Nanobody variants against a MoaD/ThiS family protein

The target is a MoaD/ThiS family protein, with this sequence: MIIKVKAFAKFREVFGKELDLELDDRATVEDLIATLCTSYDAHDLIFDESGTIRKYVNILKRGRHIQSLNGIKTELVDGDEVAIFPPVAGG

The starting nanobody, numbered sequentially rather than by an antibody scheme: EVQLVESGGGVVQPGGSLRLSCAASGFTGIPELMYWYRQAAGIERELIARITDGGDIYYVDSVKGRFTISRDNSENTMYLQMNSLRAEDTGLYYCAAQSQNYARRQARAYWGQGTLVTVSS

All structures and binding outcomes here are computed predictions, and none has been tested by experiment.

For binding to the target, A96S+A107W is predicted to be harmful relative to the starting design. In the binder's CDR3, Ala96 only grazes target Thr38, while Ala107 pairs its backbone with those of target Asp20 and Glu22 and rests against Tyr40. The variant has no reliable modelled pose. Tryptophan may be too bulky for so close an approach, though the two replacements cannot be judged separately.

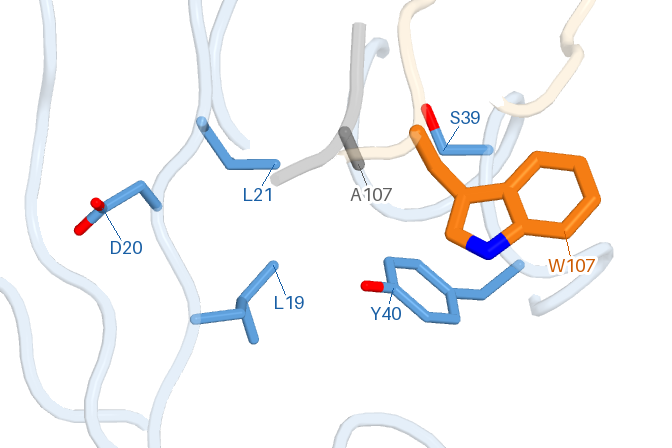
A107W overlaid on the earlier pose, with the old side chain in gray, the new one in orange and target residues including Asp20 and Tyr40 in blue. The close-ups each come from a single predicted structure, whose polar contacts are dashed; the text counts only contacts that most of the models share.

As modelled, A107K is a loss for binding. Lysine might seem suited to the target's acidic Asp20 and Glu22, but binder Ala107 meets them through its backbone, and no convincing complex emerges with the longer side chain. Room probably matters more than charge here.

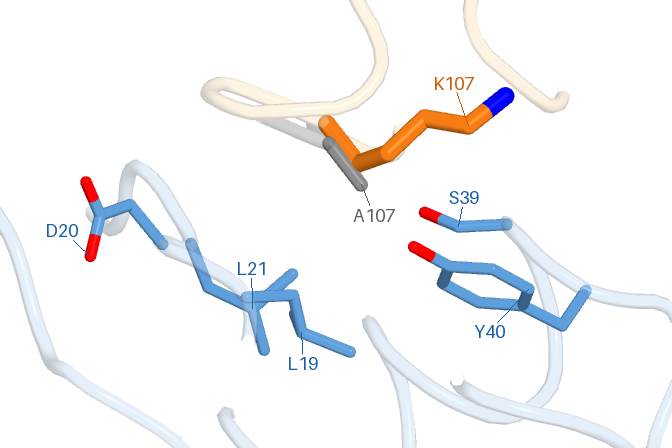
A107K beside target Asp20, Leu21 and Tyr40.

A109H is expected to weaken binding. Ala109 of CDR3 lies against Thr35 and Thr38 on a target helix. With histidine the binder cannot be placed reliably, which suggests that a ring does not fit where the methyl group sits.

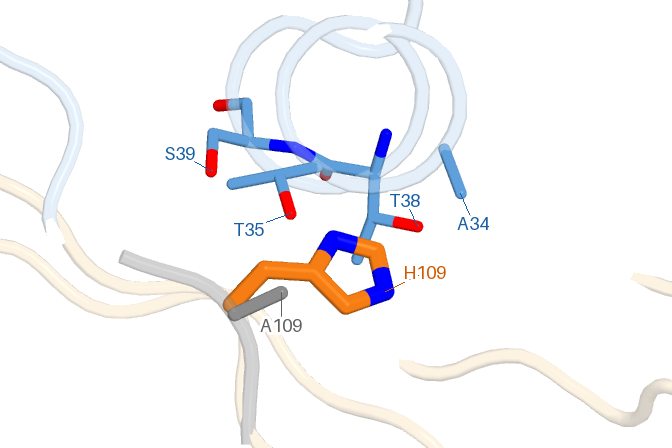
A109H overlaid on the earlier pose, near target Thr35 and Thr38.

For binding, Y35N is predicted to be harmful. Tyr35 of CDR1 hydrogen-bonds to the backbone of target Cys37 and Thr38 and presses against Thr38 and His43. Asparagine is also polar, but it probably lacks the reach and flat surface for these contacts, and the variant's pose is uncertain.

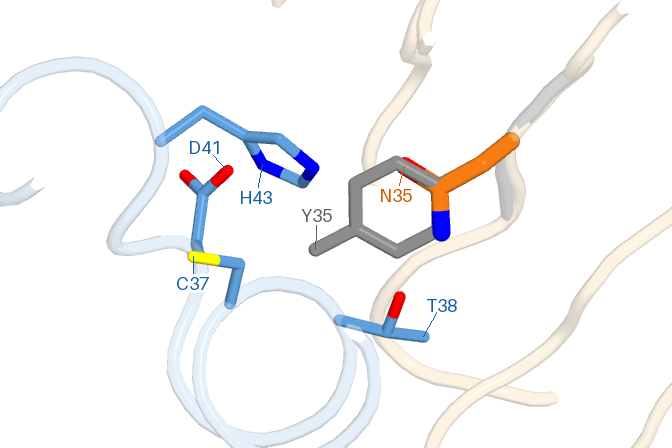
Y35N overlaid on the earlier pose, near target Cys37, Thr38 and His43.

The predictions make Q100I+R105N a loss for binding. In CDR3, Gln100 hydrogen-bonds to the backbone of target Ser39 and touches Tyr40. Binder Arg105 lies against target Glu18, hydrogen-bonds to its backbone and pairs backbone to backbone with Asp20. No dependable pose results, and neither replacement can be singled out as the cause.

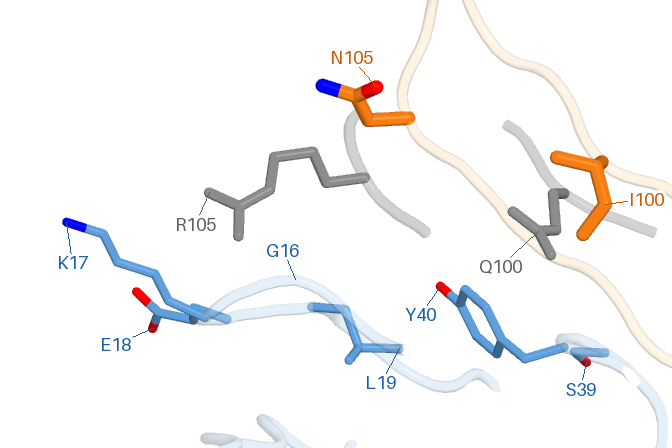
Q100I+R105N overlaid on the earlier pose, near target Glu18, Ser39 and Tyr40.

R50S+Q106L is expected to weaken binding. Arg50 of CDR2 forms a salt bridge with target Asp41, and Gln106 of CDR3 leans on target Asp20. The variant finds no clear position on the target. Serine cannot supply the charge and leucine offers a carboxylate no polar partner, so either could contribute.

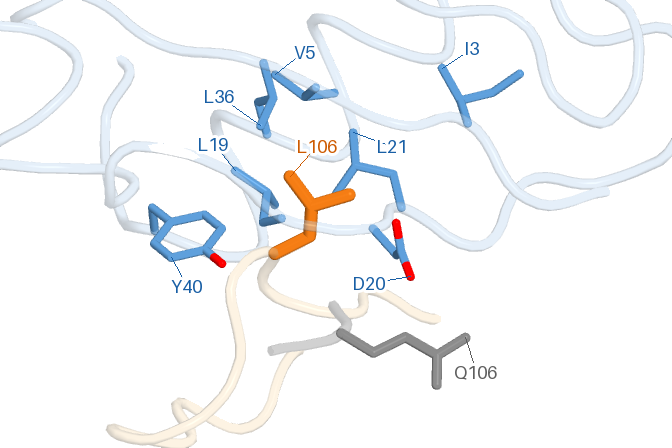
Q106L overlaid on the earlier pose, near target Leu19, Asp20 and Leu21.

For binding to the target, Q106D is computed to be harmful. It puts a negative charge where the binder's neutral glutamine touches target Asp20. Repulsion is a likely explanation, although there is no trustworthy pose to show it. The starting design remains the best design so far.

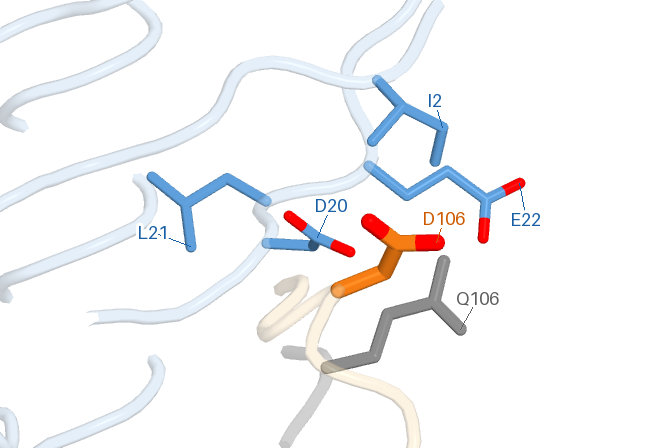
Q106D overlaid on the earlier pose, near target Asp20 and Glu22.

As modelled, Q106R is a gain for binding. Binder Arg106 keeps the contact with target Asp20, adds a salt bridge to it and reaches target Ile2. A long, positive side chain appears to suit this acidic strand, offering both charge and a surface for packing. Q106R is carried forward in the best design so far.

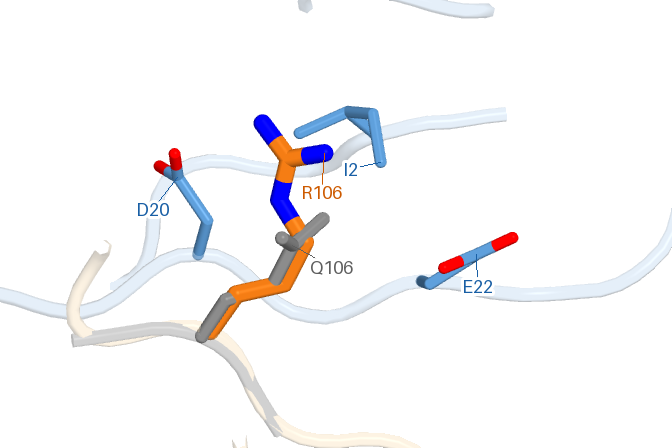
Q106R beside target Ile2, Asp20 and Glu22.

R105H+A107N is expected to weaken binding greatly. Both binder positions pair with the target's backbone, Arg105 at Asp20 and Ala107 at Asp20 and Glu22, and the variant gives no credible complex. Crowding at position 107 would agree with the tryptophan and lysine designs, but the histidine may share the blame.

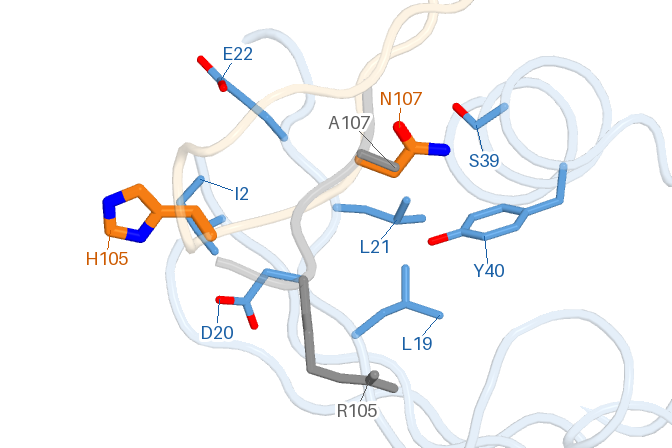
R105H+A107N overlaid on the earlier pose, near target Asp20, Glu22 and Tyr40.

For binding, L33P is predicted to be harmful. Leu33 of CDR1 rests on target Asp41, and with proline the pose becomes uncertain. Proline has less reach and restricts the backbone, so it may both give up that contact and disturb the stretch carrying the binder's Tyr35.

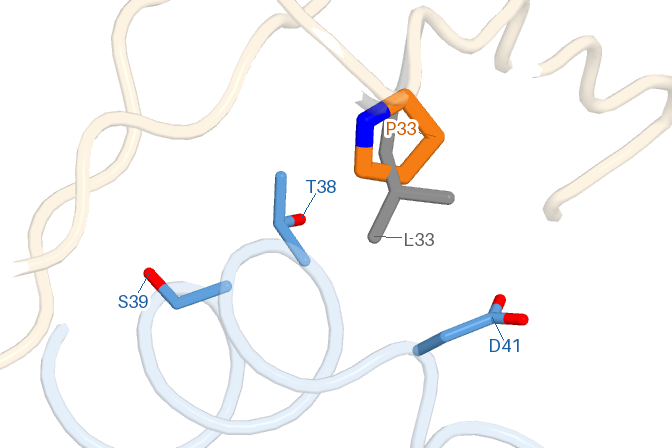
L33P overlaid on the earlier pose, near target Thr38, Ser39 and Asp41.

The predictions make R105N a non-event for binding. Binder Asn105 keeps the backbone hydrogen bonding to target Asp20, which suggests that the arginine's charge is dispensable. Elsewhere, binder Glu44 moves away from target Glu30 and touches target Ile72, and binder Arg45 gains a backbone hydrogen bond with Glu30. Against that, binder Gln98 loses contact with target Thr38, and binder Arg106 with target Ile2. The best design so far keeps Arg105.

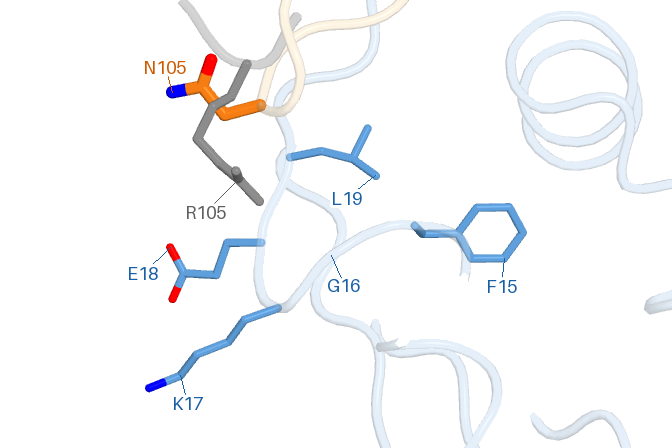
R105N beside target Lys17, Glu18 and Leu19.

R106S is expected to weaken binding sharply. Serine is short and uncharged, so it presumably can neither bridge to target Asp20 nor reach Ile2 as binder Arg106 does. No reliable pose remains, in keeping with a preference for length and positive charge here.

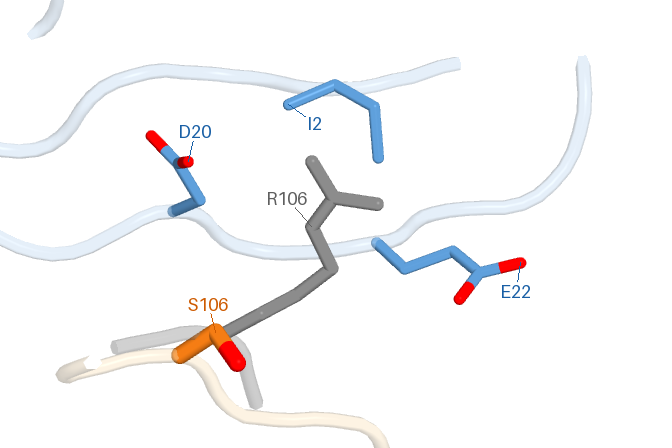
R106S beside target Ile2, Asp20 and Glu22.

For binding to the target, Q98N is predicted to be beneficial. Gln98 of CDR3 sits against target Thr38 and Ser39, whereas Asn98 touches Ser39 and hydrogen-bonds to its backbone. Binder Tyr35 also trades a hydrogen bond to target Asp41 for one to the backbone of Cys37. The shorter side chain seems to place the same amide group more favorably. Q98N joins Q106R in the best design so far.

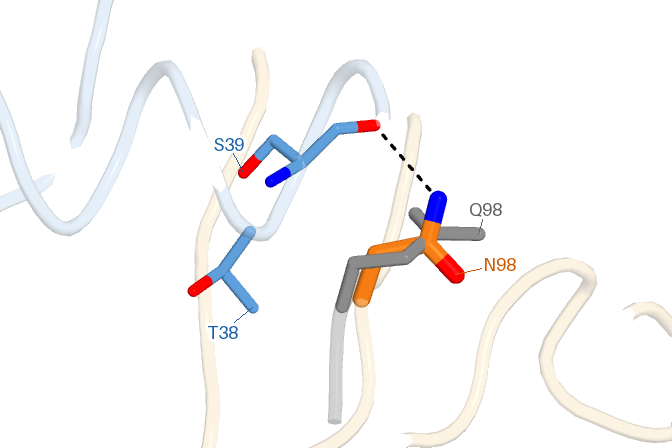
Q98N beside target Thr38 and Ser39.

As modelled, R106N+A109H is a large loss for binding. It removes the charge that binder Arg106 offers target Asp20 and puts a ring where binder Ala109 meets target Thr35 and Thr38. The complex cannot be modelled with confidence. A109H is unfavorable alone, but its share of this loss is unknown.

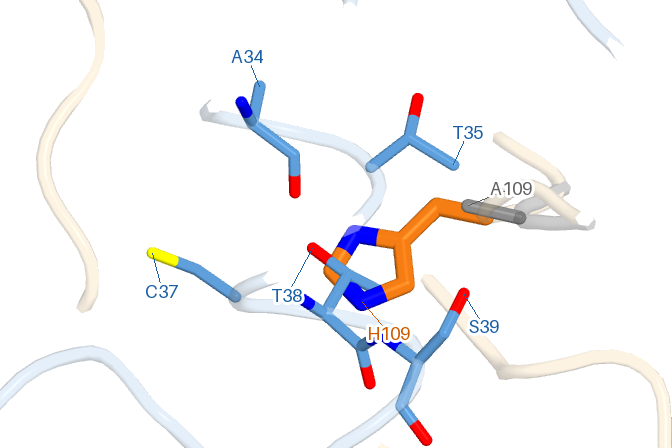
A109H overlaid on the earlier pose, near target Ala34, Thr35 and Thr38.

R105Y is expected to weaken binding greatly. The only steady contact of binder Arg105 is its backbone pairing with target Asp20, yet tyrosine leaves no dependable pose. The contacts do not explain this. Since arginine and asparagine are both tolerated, a rigid aromatic ring may be hard for the loop to accommodate.

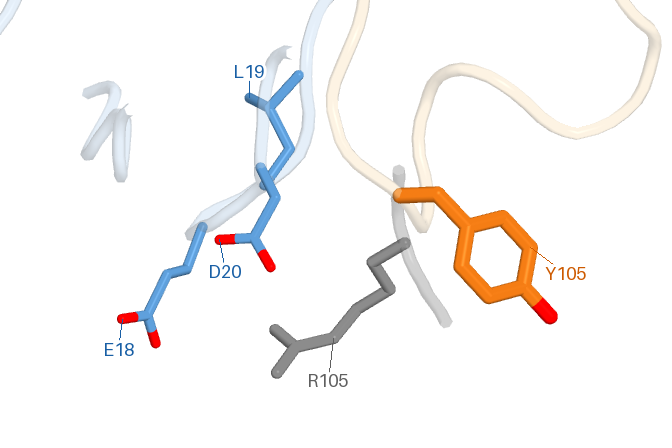
R105Y overlaid on the earlier pose, near target Glu18, Leu19 and Asp20.

For binding, Y58K+Q100I is predicted to be highly beneficial. Tyr58 of CDR2 has no lasting contact with the target, while Lys58 forms salt bridges with target Asp41 and Asp44. Binder Ile100 gives up glutamine's hydrogen bonds to target Tyr40 and the Ser39 backbone but stays against Tyr40. Both the new charge pairing and a nonpolar partner for the ring could help. Neither replacement is tested alone, and Q100I also appears in the unfavorable pair with R105N, so the credit cannot be divided. Both are carried forward.

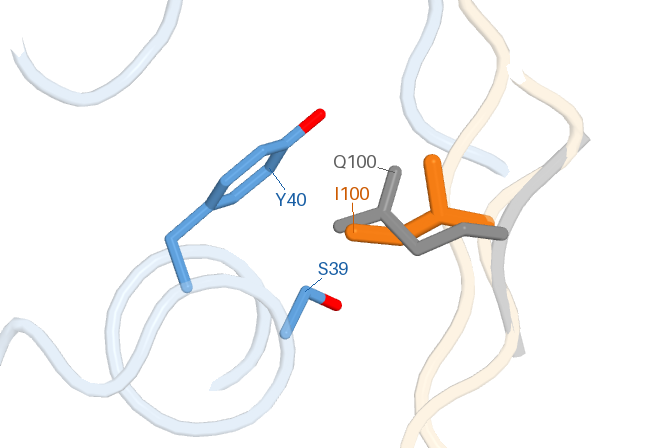
Q100I beside target Ser39 and Tyr40.

The predictions make R50K a loss for binding. Binder Lys50 still touches target Asp41 and forms a salt bridge with it, but binder Lys58 loses its own bridge to Asp41, and binder Leu33 loses contact with target Tyr40. Arginine's broader charged group may hold this region in an arrangement that suits its neighbors. Arg50 stays.

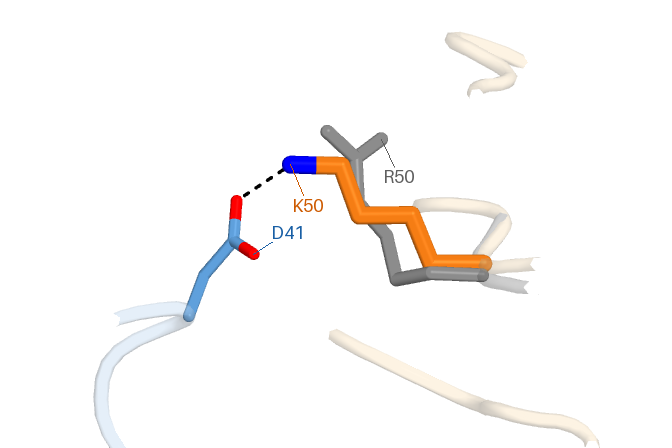
R50K beside target Asp41.

The best design overall carries Y58K+Q98N+Q100I+Q106R. It is predicted to bind far better than the starting design, and its interface is modelled with confidence. Its sequence is: EVQLVESGGGVVQPGGSLRLSCAASGFTGIPELMYWYRQAAGIERELIARITDGGDIKYVDSVKGRFTISRDNSENTMYLQMNSLRAEDTGLYYCAANSINYARRRARAYWGQGTLVTVSS

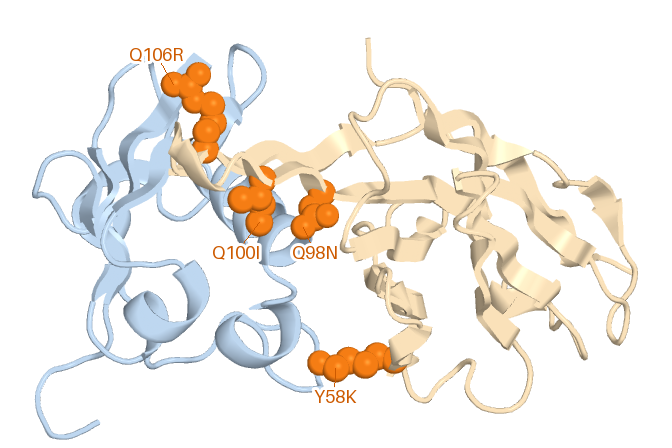
The whole final complex, with the target in pale blue, the binder in pale orange and the side chains that differ from the start as orange spheres.

Against this target, the predictions favor a CDR3 that pairs its backbone, at binder positions 105 and 107, with the target strand at Asp20 and Glu22. They also favor positive side chains facing the target's acids: binder Arg106 at Asp20, Arg108 at Glu22, Arg50 at Asp41, and Lys58 at Asp41 and Asp44. Along the target's stretch from Cys37 to His43, the preferred binder has Tyr35 and Tyr37 for hydrogen bonds, a short amide at 98 for the backbone of target Ser39, and nonpolar Leu33 and Ile100 against target Tyr40. Small alanines suit the close approaches at binder positions 107 and 109. The case for binder Tyr37 and Arg108 rests on modelled contacts alone, and Lys58 and Ile100 are supported only as a pair.

In the binder, the predictions disfavor larger side chains at 107 and 109, an acidic or short side chain at 106, tyrosine at 105, proline at 33 and asparagine at 35. Even lysine in place of Arg50 is expected to cost some binding, so matching the target's charge is not enough without a side chain of suitable shape.